# A nanobody against the UPF0122 protein FD40_GL000774

The surface that the binder covers on FD40_GL000774, a UPF0122 protein from Lactobacillaceae, is almost entirely helical. It mixes aromatic and aliphatic side chains with polar and charged ones, many of them acidic. All structures here are computed rather than measured, so every effect on binding is a prediction.

Target sequence: MKIEKNERLTQLFGFYGILLTDIQQQYFSDYYFADLSLAEIAENSSVSRQAIFDNLKRTVKLLEDYEAKLKLAAHFTQIDEGLDVVLAKLEQHELESATTEVRKIKKIIEEN

Starting nanobody (VHH): QVQLQESGGGLVQPGGSLRLSCAASGRLSGVYASSWFRQAPGKEREFVAVAARIGGNTFYADSVQGRFTVSRDDAKNTVYLQMNSLKPEDTAVYYCAIRTILSKSEFYPYWGQGTQVTVSA

Folding the sequences together gives this model.
């Protein structure tokens, strides 16, 4: 039994972890942040490795479903990347171009 | 600092409706979502509904899909939960929460104090 670890899932947990049950949050954190194995989590929780595996799979699915509908990570990334562009243009003294990028970012927020 | 206040709870018969309100005081900006949770006695708090500020996107728990609707009034800084076709199983304290997103790894949840909803047979 294995579940792949990646930074995208930890990012989604940052946005949506509050929507999970306490047990889902605990197992996710144990596996992805504490780097415990499924066997170690199962032993600590007095449940089977299969139960941990099934729980983590459901949690990963939920995190992906939340993002597919809510898009918080995508919108944050759009704004964050746009702000990097603004900063670069200001450092190059391209005021008009920086202002244009700021207006583009504001439209993302306003068209909710 | 953001403070949240729920209102609109009460006693209602099965099949009835209630509208919960969550008024936020303080400034909310950036990327955030407004959520509803509920907790019955002796049970874990569970997710009910969430609305993202940007894009107007929503997500509902399966147990309330089609019966509950979350909406926002940005002018009043208020989020609503319209609850229709209420069942005894919906009896709980309902909480609103706002989770603001400041950076990739920094999230600051704000919680209300809760409002009781009782659906009695």
């Amino acid at each position: 039994m294995k579940i792949e670890k990646n930074e995208r899932l930890t990012q989604l947990f940052g946005f949506y972890g509050i929507l999970l049950t306490d047990i889902q949050q605990q197992y996710f954190s144990d596996y992805y942040f504490a780097d415990l194995s499924l066997a170690e989590i199962a032993e600590n929780s007095s449940v089977s490795r299969q139960a941990i595996f099934d729980n983590l799979k459901r949690t990963v699915k939920l995190l992906e479903d939340y993002e597919a509908k809510l898009k918080l990570a995508a919108h944050f990334t759009q704004i964050d990347e746009g702000l990097d562009v603004v900063l670069a243009k200001l450092e190059q003294h391209e005021l008009e171009s920086a202002t244009t990028e700021v207006r583009k970012i504001k439209k993302i927020i306003e068209e909710n | 600092q953001v403070q949240l206040q729920e209102s609109g709870g009460g006693l209602v018969q099965p099949g009835g409706s209630l509208r919960l309100s969550c008024a936020a005081s303080g400034r909310l900006s950036g990327v955030y979502a407004s959520s509803w949770f509920r907790q019955a006695p002796g049970k874990e708090r569970e997710f009910v509904a969430v609305a993202a500020r940007i894009g107007g996107n929503t997500f509902y728990a399966d147990s309330v899909q089609g019966r509950f609707t979350v909406s926002r009034d940005d002018a009043k800084n208020t989020v609503y939960l319209q609850m229709n076709s209420l069942k005894p199983e919906d009896t709980a304290v309902y909480y609103c929460a706002i989770r603001t997103i400041l950076s990739k790894s920094e999230f600051y949840p704000y919680w209300g104090q809760g409002t009781q909803v009782t659906v009695s047979a």

Residues are numbered sequentially along each chain, without an antibody numbering scheme. Each design is made from, and compared with, the best one so far, called the current lead. At first this is the starting nanobody, which the model cannot place reliably on the target.

## G55S+T58N+K104R

Q: What happens when CDR2 gains the polar side chains of G55S and T58N, and CDR3 takes K104R? None of the old residues has a known target partner.

A: The design is a poorer predicted binder. Its position remains uncertain, and no single mutation can be blamed.

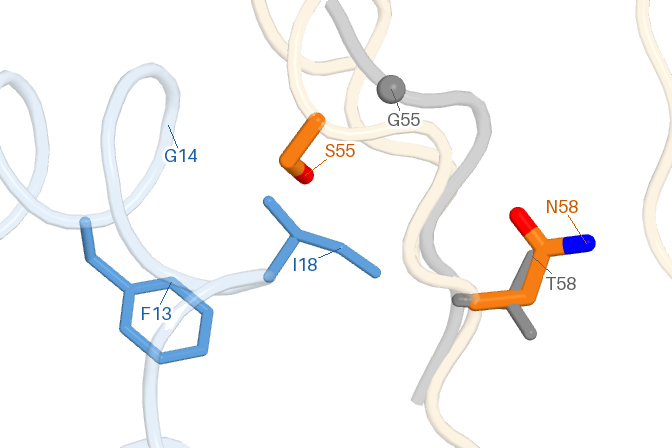
G55S and T58N with target F13, G14 and I18, the old binder laid onto the new pose; in the close-ups, old side chains are gray, new ones orange and target residues blue. Here and below, any dashes link polar atoms that lie close in one sampled model; the text goes by what most predictions agree on, which may be fewer bonds.

## G56L+F59E+F107W

Q: How does the nanobody fare with G56L and F59E in CDR2 and F107W in CDR3, all at positions without established contacts?

A: Together they are expected to hurt. The design adds bulk and trades an aromatic ring for a charge, but no dependable pose shows which change matters.

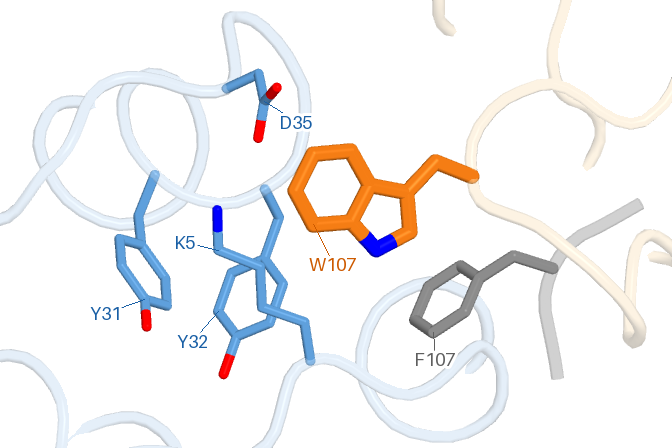
F107W with target K5, Y31, Y32 and D35, the old binder laid onto the new pose.

## V31P+G55D+S103P

Q: What follows from prolines in CDR1 and CDR3 and an aspartate in CDR2, again where the old contacts are unknown?

A: This design is less likely to bind, by the model. Prolines restrict the backbone, and replacing glycine removes flexibility, so the loops may lose useful shapes. With the placement still unsettled, that is conjecture.

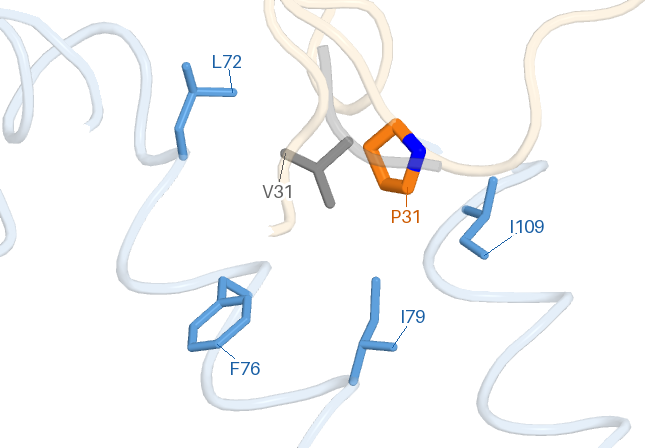
V31P with target L72, F76, I79 and I109.

## K104R

Q: What does K104R do alone? The CDR3 lysine has no identifiable partner in the starting design.

A: It is predicted to be harmful. Arginine keeps the positive charge and offers more hydrogen-bond donors, but the model still finds no clear binding position, and contacts cannot explain the decline.

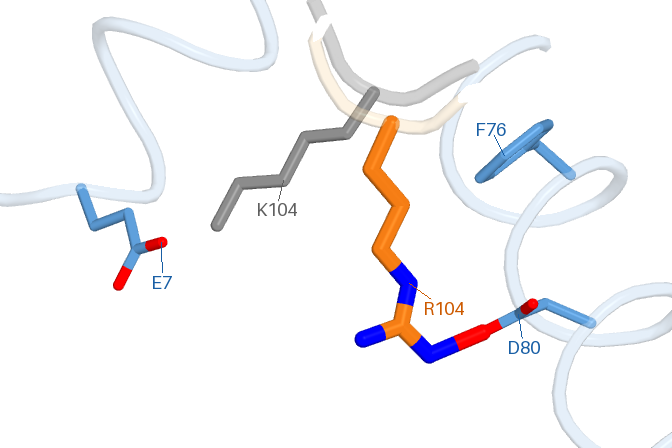
K104R with target E7, F76 and D80.

## Y32V

Q: What if Y32 in CDR1, with no assigned contacts, shrinks to valine?

A: The nanobody is predicted to bind worse. Losing the ring may remove useful packing surface, though neither version has a pose firm enough to show this.

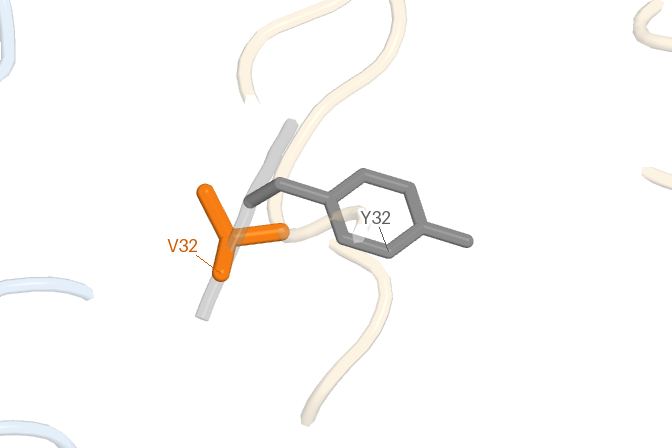
Y32V, with no target residue close enough to be drawn.

## G56L

Q: How does G56L behave by itself, replacing a CDR2 glycine whose place against the target is unknown?

A: The mutation is expected to hurt, and the pose stays unresolved. Glycine permits turns that leucine adopts poorly, which is one possible reason.

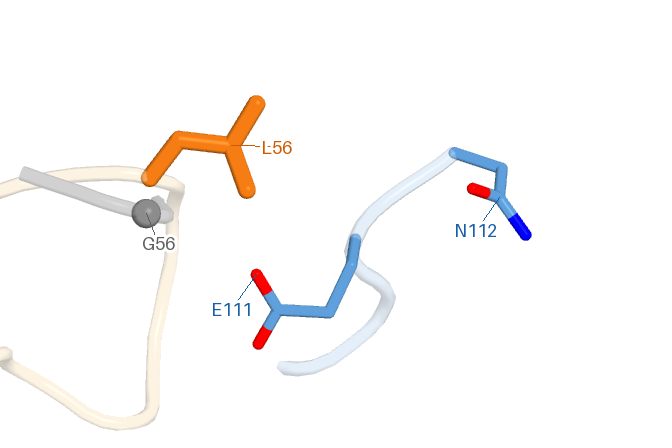
G56L with target E111 and N112.

## F107Y

Q: What comes of adding a hydroxyl to F107, a CDR3 residue with no established partner?

A: A poorer predicted binder results. A hydroxyl is costly to bury without a hydrogen bond, but the placement is too uncertain to tell whether that applies.

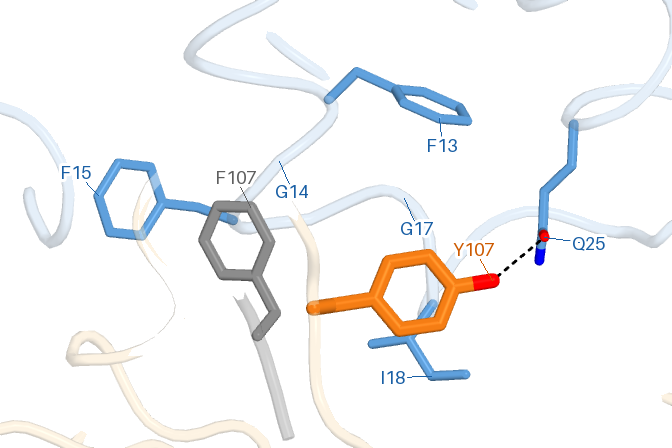
F107Y with target F13, G14, F15, G17, I18 and Q25.

## F59D

Q: What happens when F59 in CDR2, its contacts also unknown, becomes aspartate?

A: The design is predicted to bind worse and still lacks a reliable pose. Like the earlier F59E, this replaces a hydrophobic ring with an acid, so the position may need nonpolar bulk.

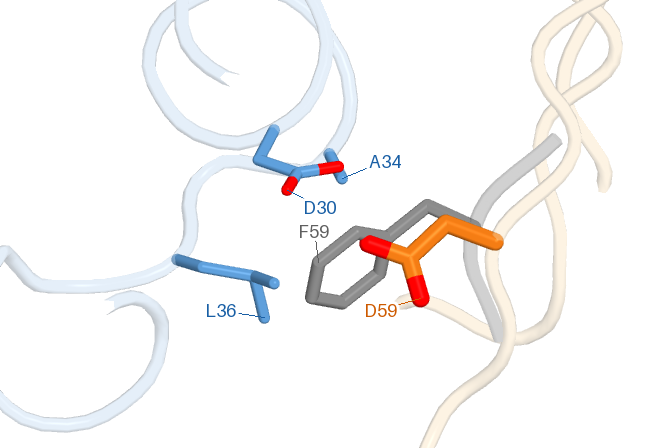
F59D with target D30, A34 and L36, the old binder laid onto the new pose.

## S105H

Q: What is the effect of histidine in place of S105, a CDR3 serine with no known target neighbor?

A: The design is more likely to bind, by the model, and becomes the current lead. It now settles into a definite pose, although H105 only grazes target E7. That contact hardly explains the gain, so the histidine may act through the shape of the loop.

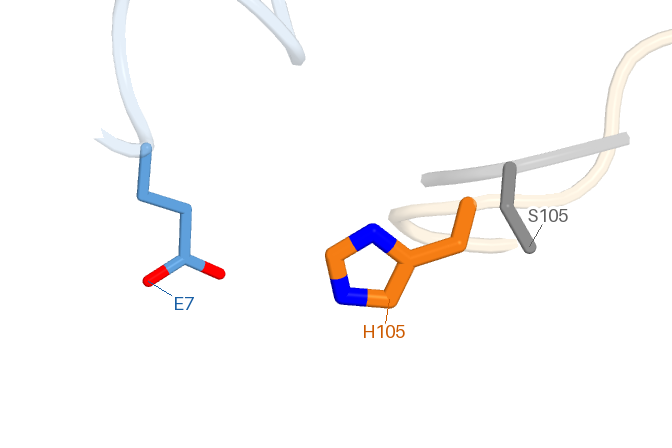
S105H with target E7.

## I101L

Q: In the current lead, I101 of CDR3 rests against target F15 and F76. What does its isomer, leucine, do there?

A: I101L is predicted to be very harmful, and the model can no longer place the binder. Leucine is similarly hydrophobic but branches farther from the backbone. The fit against these rings, or the loop conformation, probably depends on isoleucine's shape.

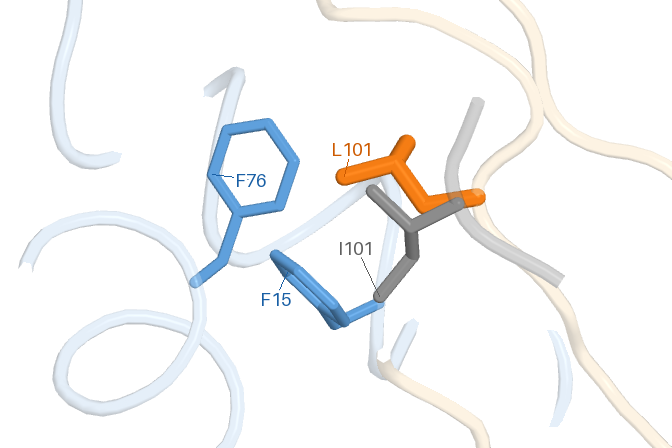
I101L with target F15 and F76.

## R53L

Q: R53 in CDR2 lightly brushes target I109 and N112. What happens when it becomes leucine?

A: The change is expected to hurt, and the pose becomes uncertain. Such faint contacts explain little. Arginine's charge may complement the nearby acidic end of the target, or its side chain may support CDR2.

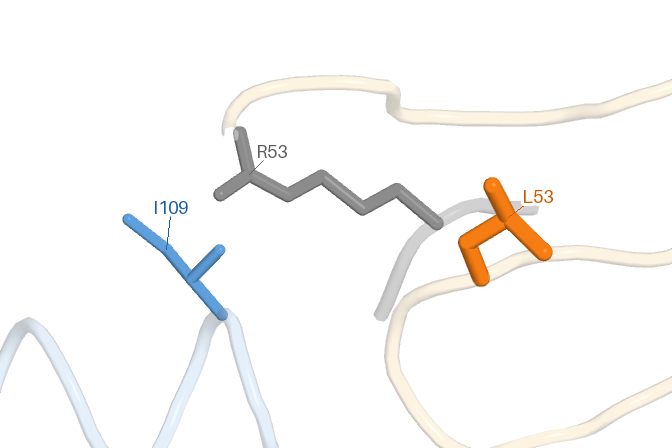
R53L with target I109.

## N57I+S103I+P109A

Q: N57 in CDR2 lies against target K69 and L70 and hydrogen-bonds to the L70 backbone. In CDR3, S103 just reaches target F76, and P109 skims target I18. How do their replacements fare together?

A: The design is a much poorer predicted binder, with no trustworthy pose. Isoleucine cannot make N57's side-chain hydrogen bonds, which makes N57I a suspect, but either CDR3 mutation could contribute.

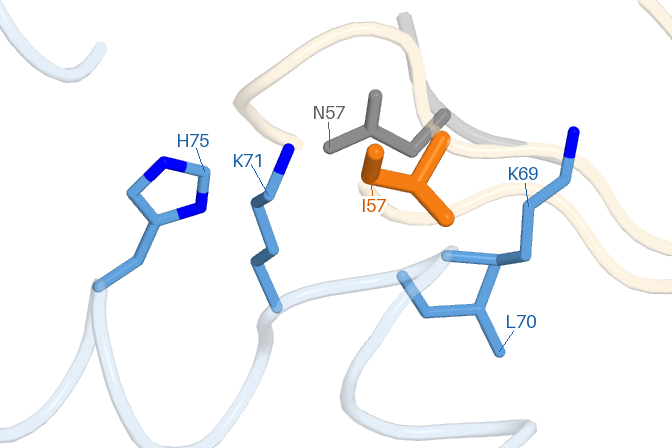
N57I with target K69, L70, K71 and H75, the variant laid onto the earlier design's pose.

## T58D

Q: T58 in CDR2 makes only glancing contact with target K69 and L70. What does aspartate do here?

A: The nanobody is predicted to bind far worse and loses its defined position. The old contacts do not account for so large an effect. Threonine suits extended backbone, so it may help orient the neighboring binder residues N57 and F59.

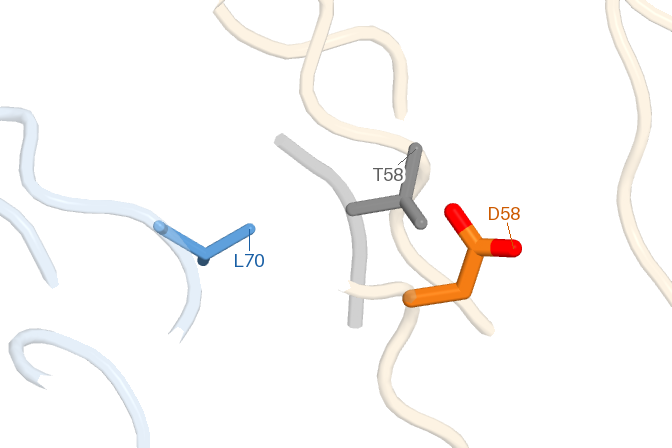
T58D with target L70.

## K104R+Y108L+P109A

Q: In CDR3, K104 is at the fringe of target Q11 and F76, Y108 has no persistent target contact, and P109 skims target I18. What happens when all three change?

A: The design is far more likely to bind, by the model, and takes over as the current lead, with S105H retained. R104 lies against target F76 and forms salt bridges with target D80 and D84. L108 makes no lasting contact, and A109 still only grazes target I18.

Elsewhere, binder Y32 now presses against target F15 and L72. Binder V31 leaves target F76, binder A33 leaves target L72, and N57 loses its hydrogen bond to the target L70 backbone, so that bond appears dispensable.

Arginine's flat, charged tip suits an aromatic ring flanked by acids. Yet K104R alone is predicted to hurt the starting nanobody, so any benefit seems to depend on H105 or the other CDR3 changes. The credit belongs to the combination.

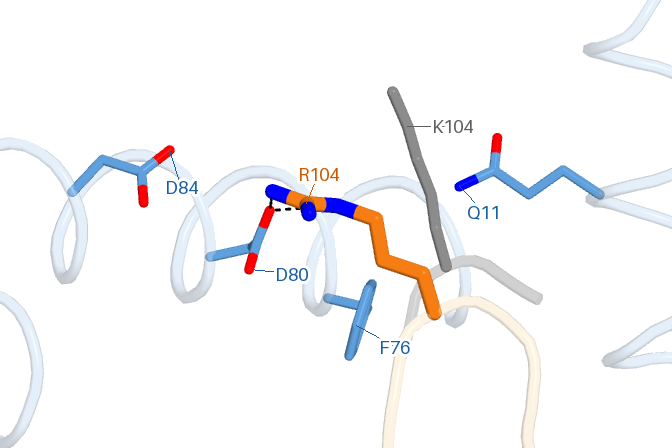
K104R with target Q11, F76, D80 and D84.

## R99Q

Q: R99 in CDR3 hydrogen-bonds to the backbone of target G14 and leans on target I18. What does glutamine do in its place?

A: R99Q is predicted to be helpful and joins the current lead. Q99 keeps the I18 contact and bonds instead to the backbone of target F15, while binder A33 regains target L72. A shorter, neutral side chain probably fits this largely hydrophobic patch more comfortably while still reaching the helix backbone.

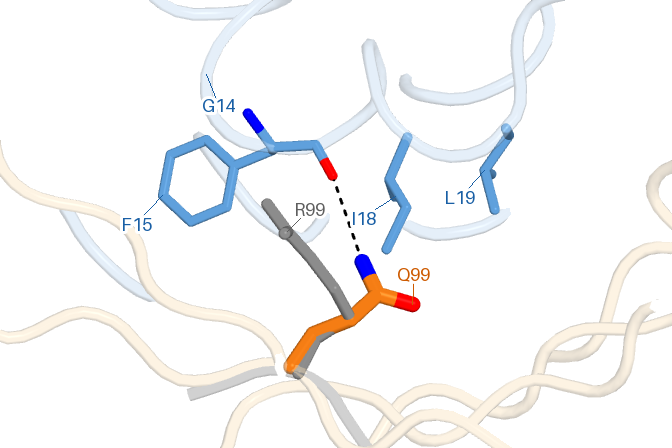
R99Q with target G14, F15, I18 and L19.

## Q99G

Q: What if that glutamine, which meets target I18 and the F15 backbone, is reduced to glycine?

A: The design is predicted to bind worse. G99 has no steady contact with the target. Binder F47 gains target Y66, but binder A33 loses target L72. Position 99 appears to benefit from a side chain that both packs and hydrogen-bonds, as arginine and glutamine do.

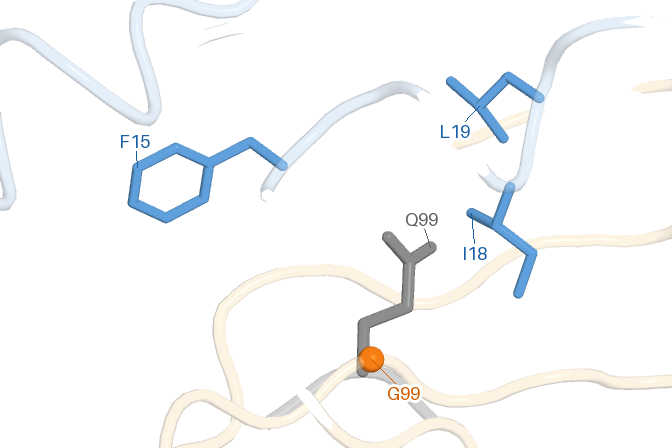
Q99G with target F15, I18 and L19.

## V50E+N57Y+R104I

Q: In CDR2, V50 sits against target L70, and N57 against target K69 and L70. In CDR3, R104 engages target F76, D80 and D84. What follows when all three are replaced?

A: The combination is expected to hurt greatly, and the binder adopts a different pose. E50 forms a salt bridge with target K104 but lies near the like charge of target E101. Y57 hydrogen-bonds to target H75 and N112 and nestles against them, along with target Q78 and I108. I104 contacts target D84 and L87.

Charging the residue that covers target L70 and removing arginine's salt bridges could each undermine the earlier pose, but their effects cannot be separated.

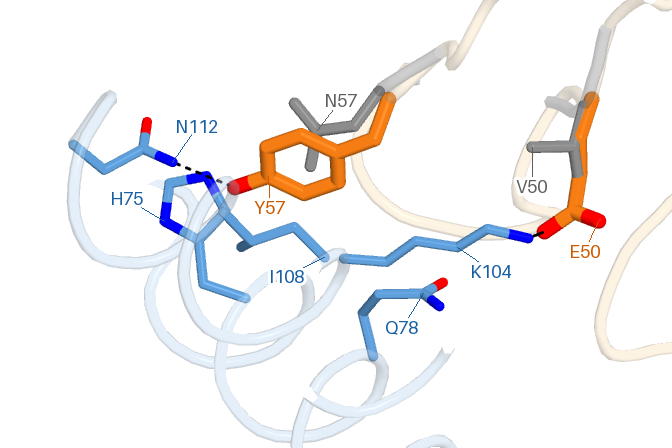
N57Y and V50E with target H75, Q78, K104, I108 and N112, the old binder laid onto the new pose.

## The best design

The best design carries R99Q+K104R+S105H+Y108L+P109A, all in CDR3. It is a far better predicted binder than the starting nanobody, and the model is confident of its interface.

Final sequence: QVQLQESGGGLVQPGGSLRLSCAASGRLSGVYASSWFRQAPGKEREFVAVAARIGGNTFYADSVQGRFTVSRDDAKNTVYLQMNSLKPEDTAVYYCAIQTILSRHEFLAYWGQGTQVTVSA

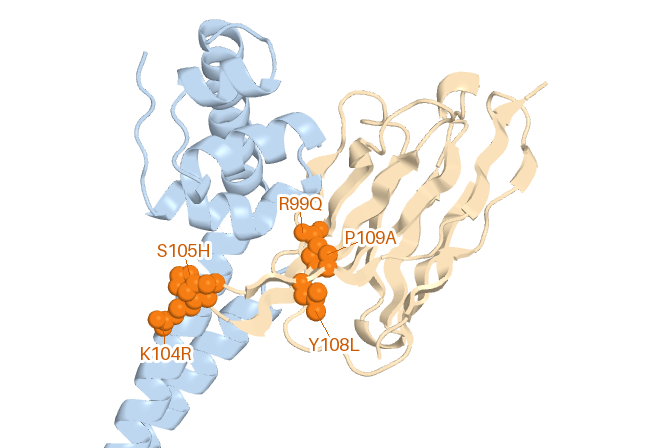
The whole final complex, with the target pale blue, the binder pale orange and the side chains that differ from the start as orange spheres.

## What this target wants from a binder

The predictions favor closely fitted hydrophobic side chains over the target's nonpolar surface. Binder I101 meets target F15 and F76, where even leucine is a poor substitute. Binder Y32 covers target F15 and L72, A33 adds to the L72 contact, and F107 lies over target G14 and F15.

In CDR2, V50, N57 and F59 gather around target L70, with F59 also reaching Y66 and K69, while I54 meets target H75 and I109. Framework residues F37, F47 and W111 cover the patch formed by target I18 and L19. Framework E44 sits near target D22, a possible repulsion that remains untested.

Among polar residues, the model favors a neutral hydrogen-bonding side chain at binder position 99, facing the target F15 backbone. In the final CDR3, it places arginine at 104 beside target F76, D80 and D84. Histidine at 105 is preferred to serine despite little direct contact.

The predictions argue against acids at binder positions 58 and 59, leucine at 53, 56 or 101, and glycine at 99. They also favor keeping the aromatic residues at 32 and 107, although those tests, like the ones at 56 and 59, lack a reliable pose. A faint contact is no sign that a residue can be freely replaced.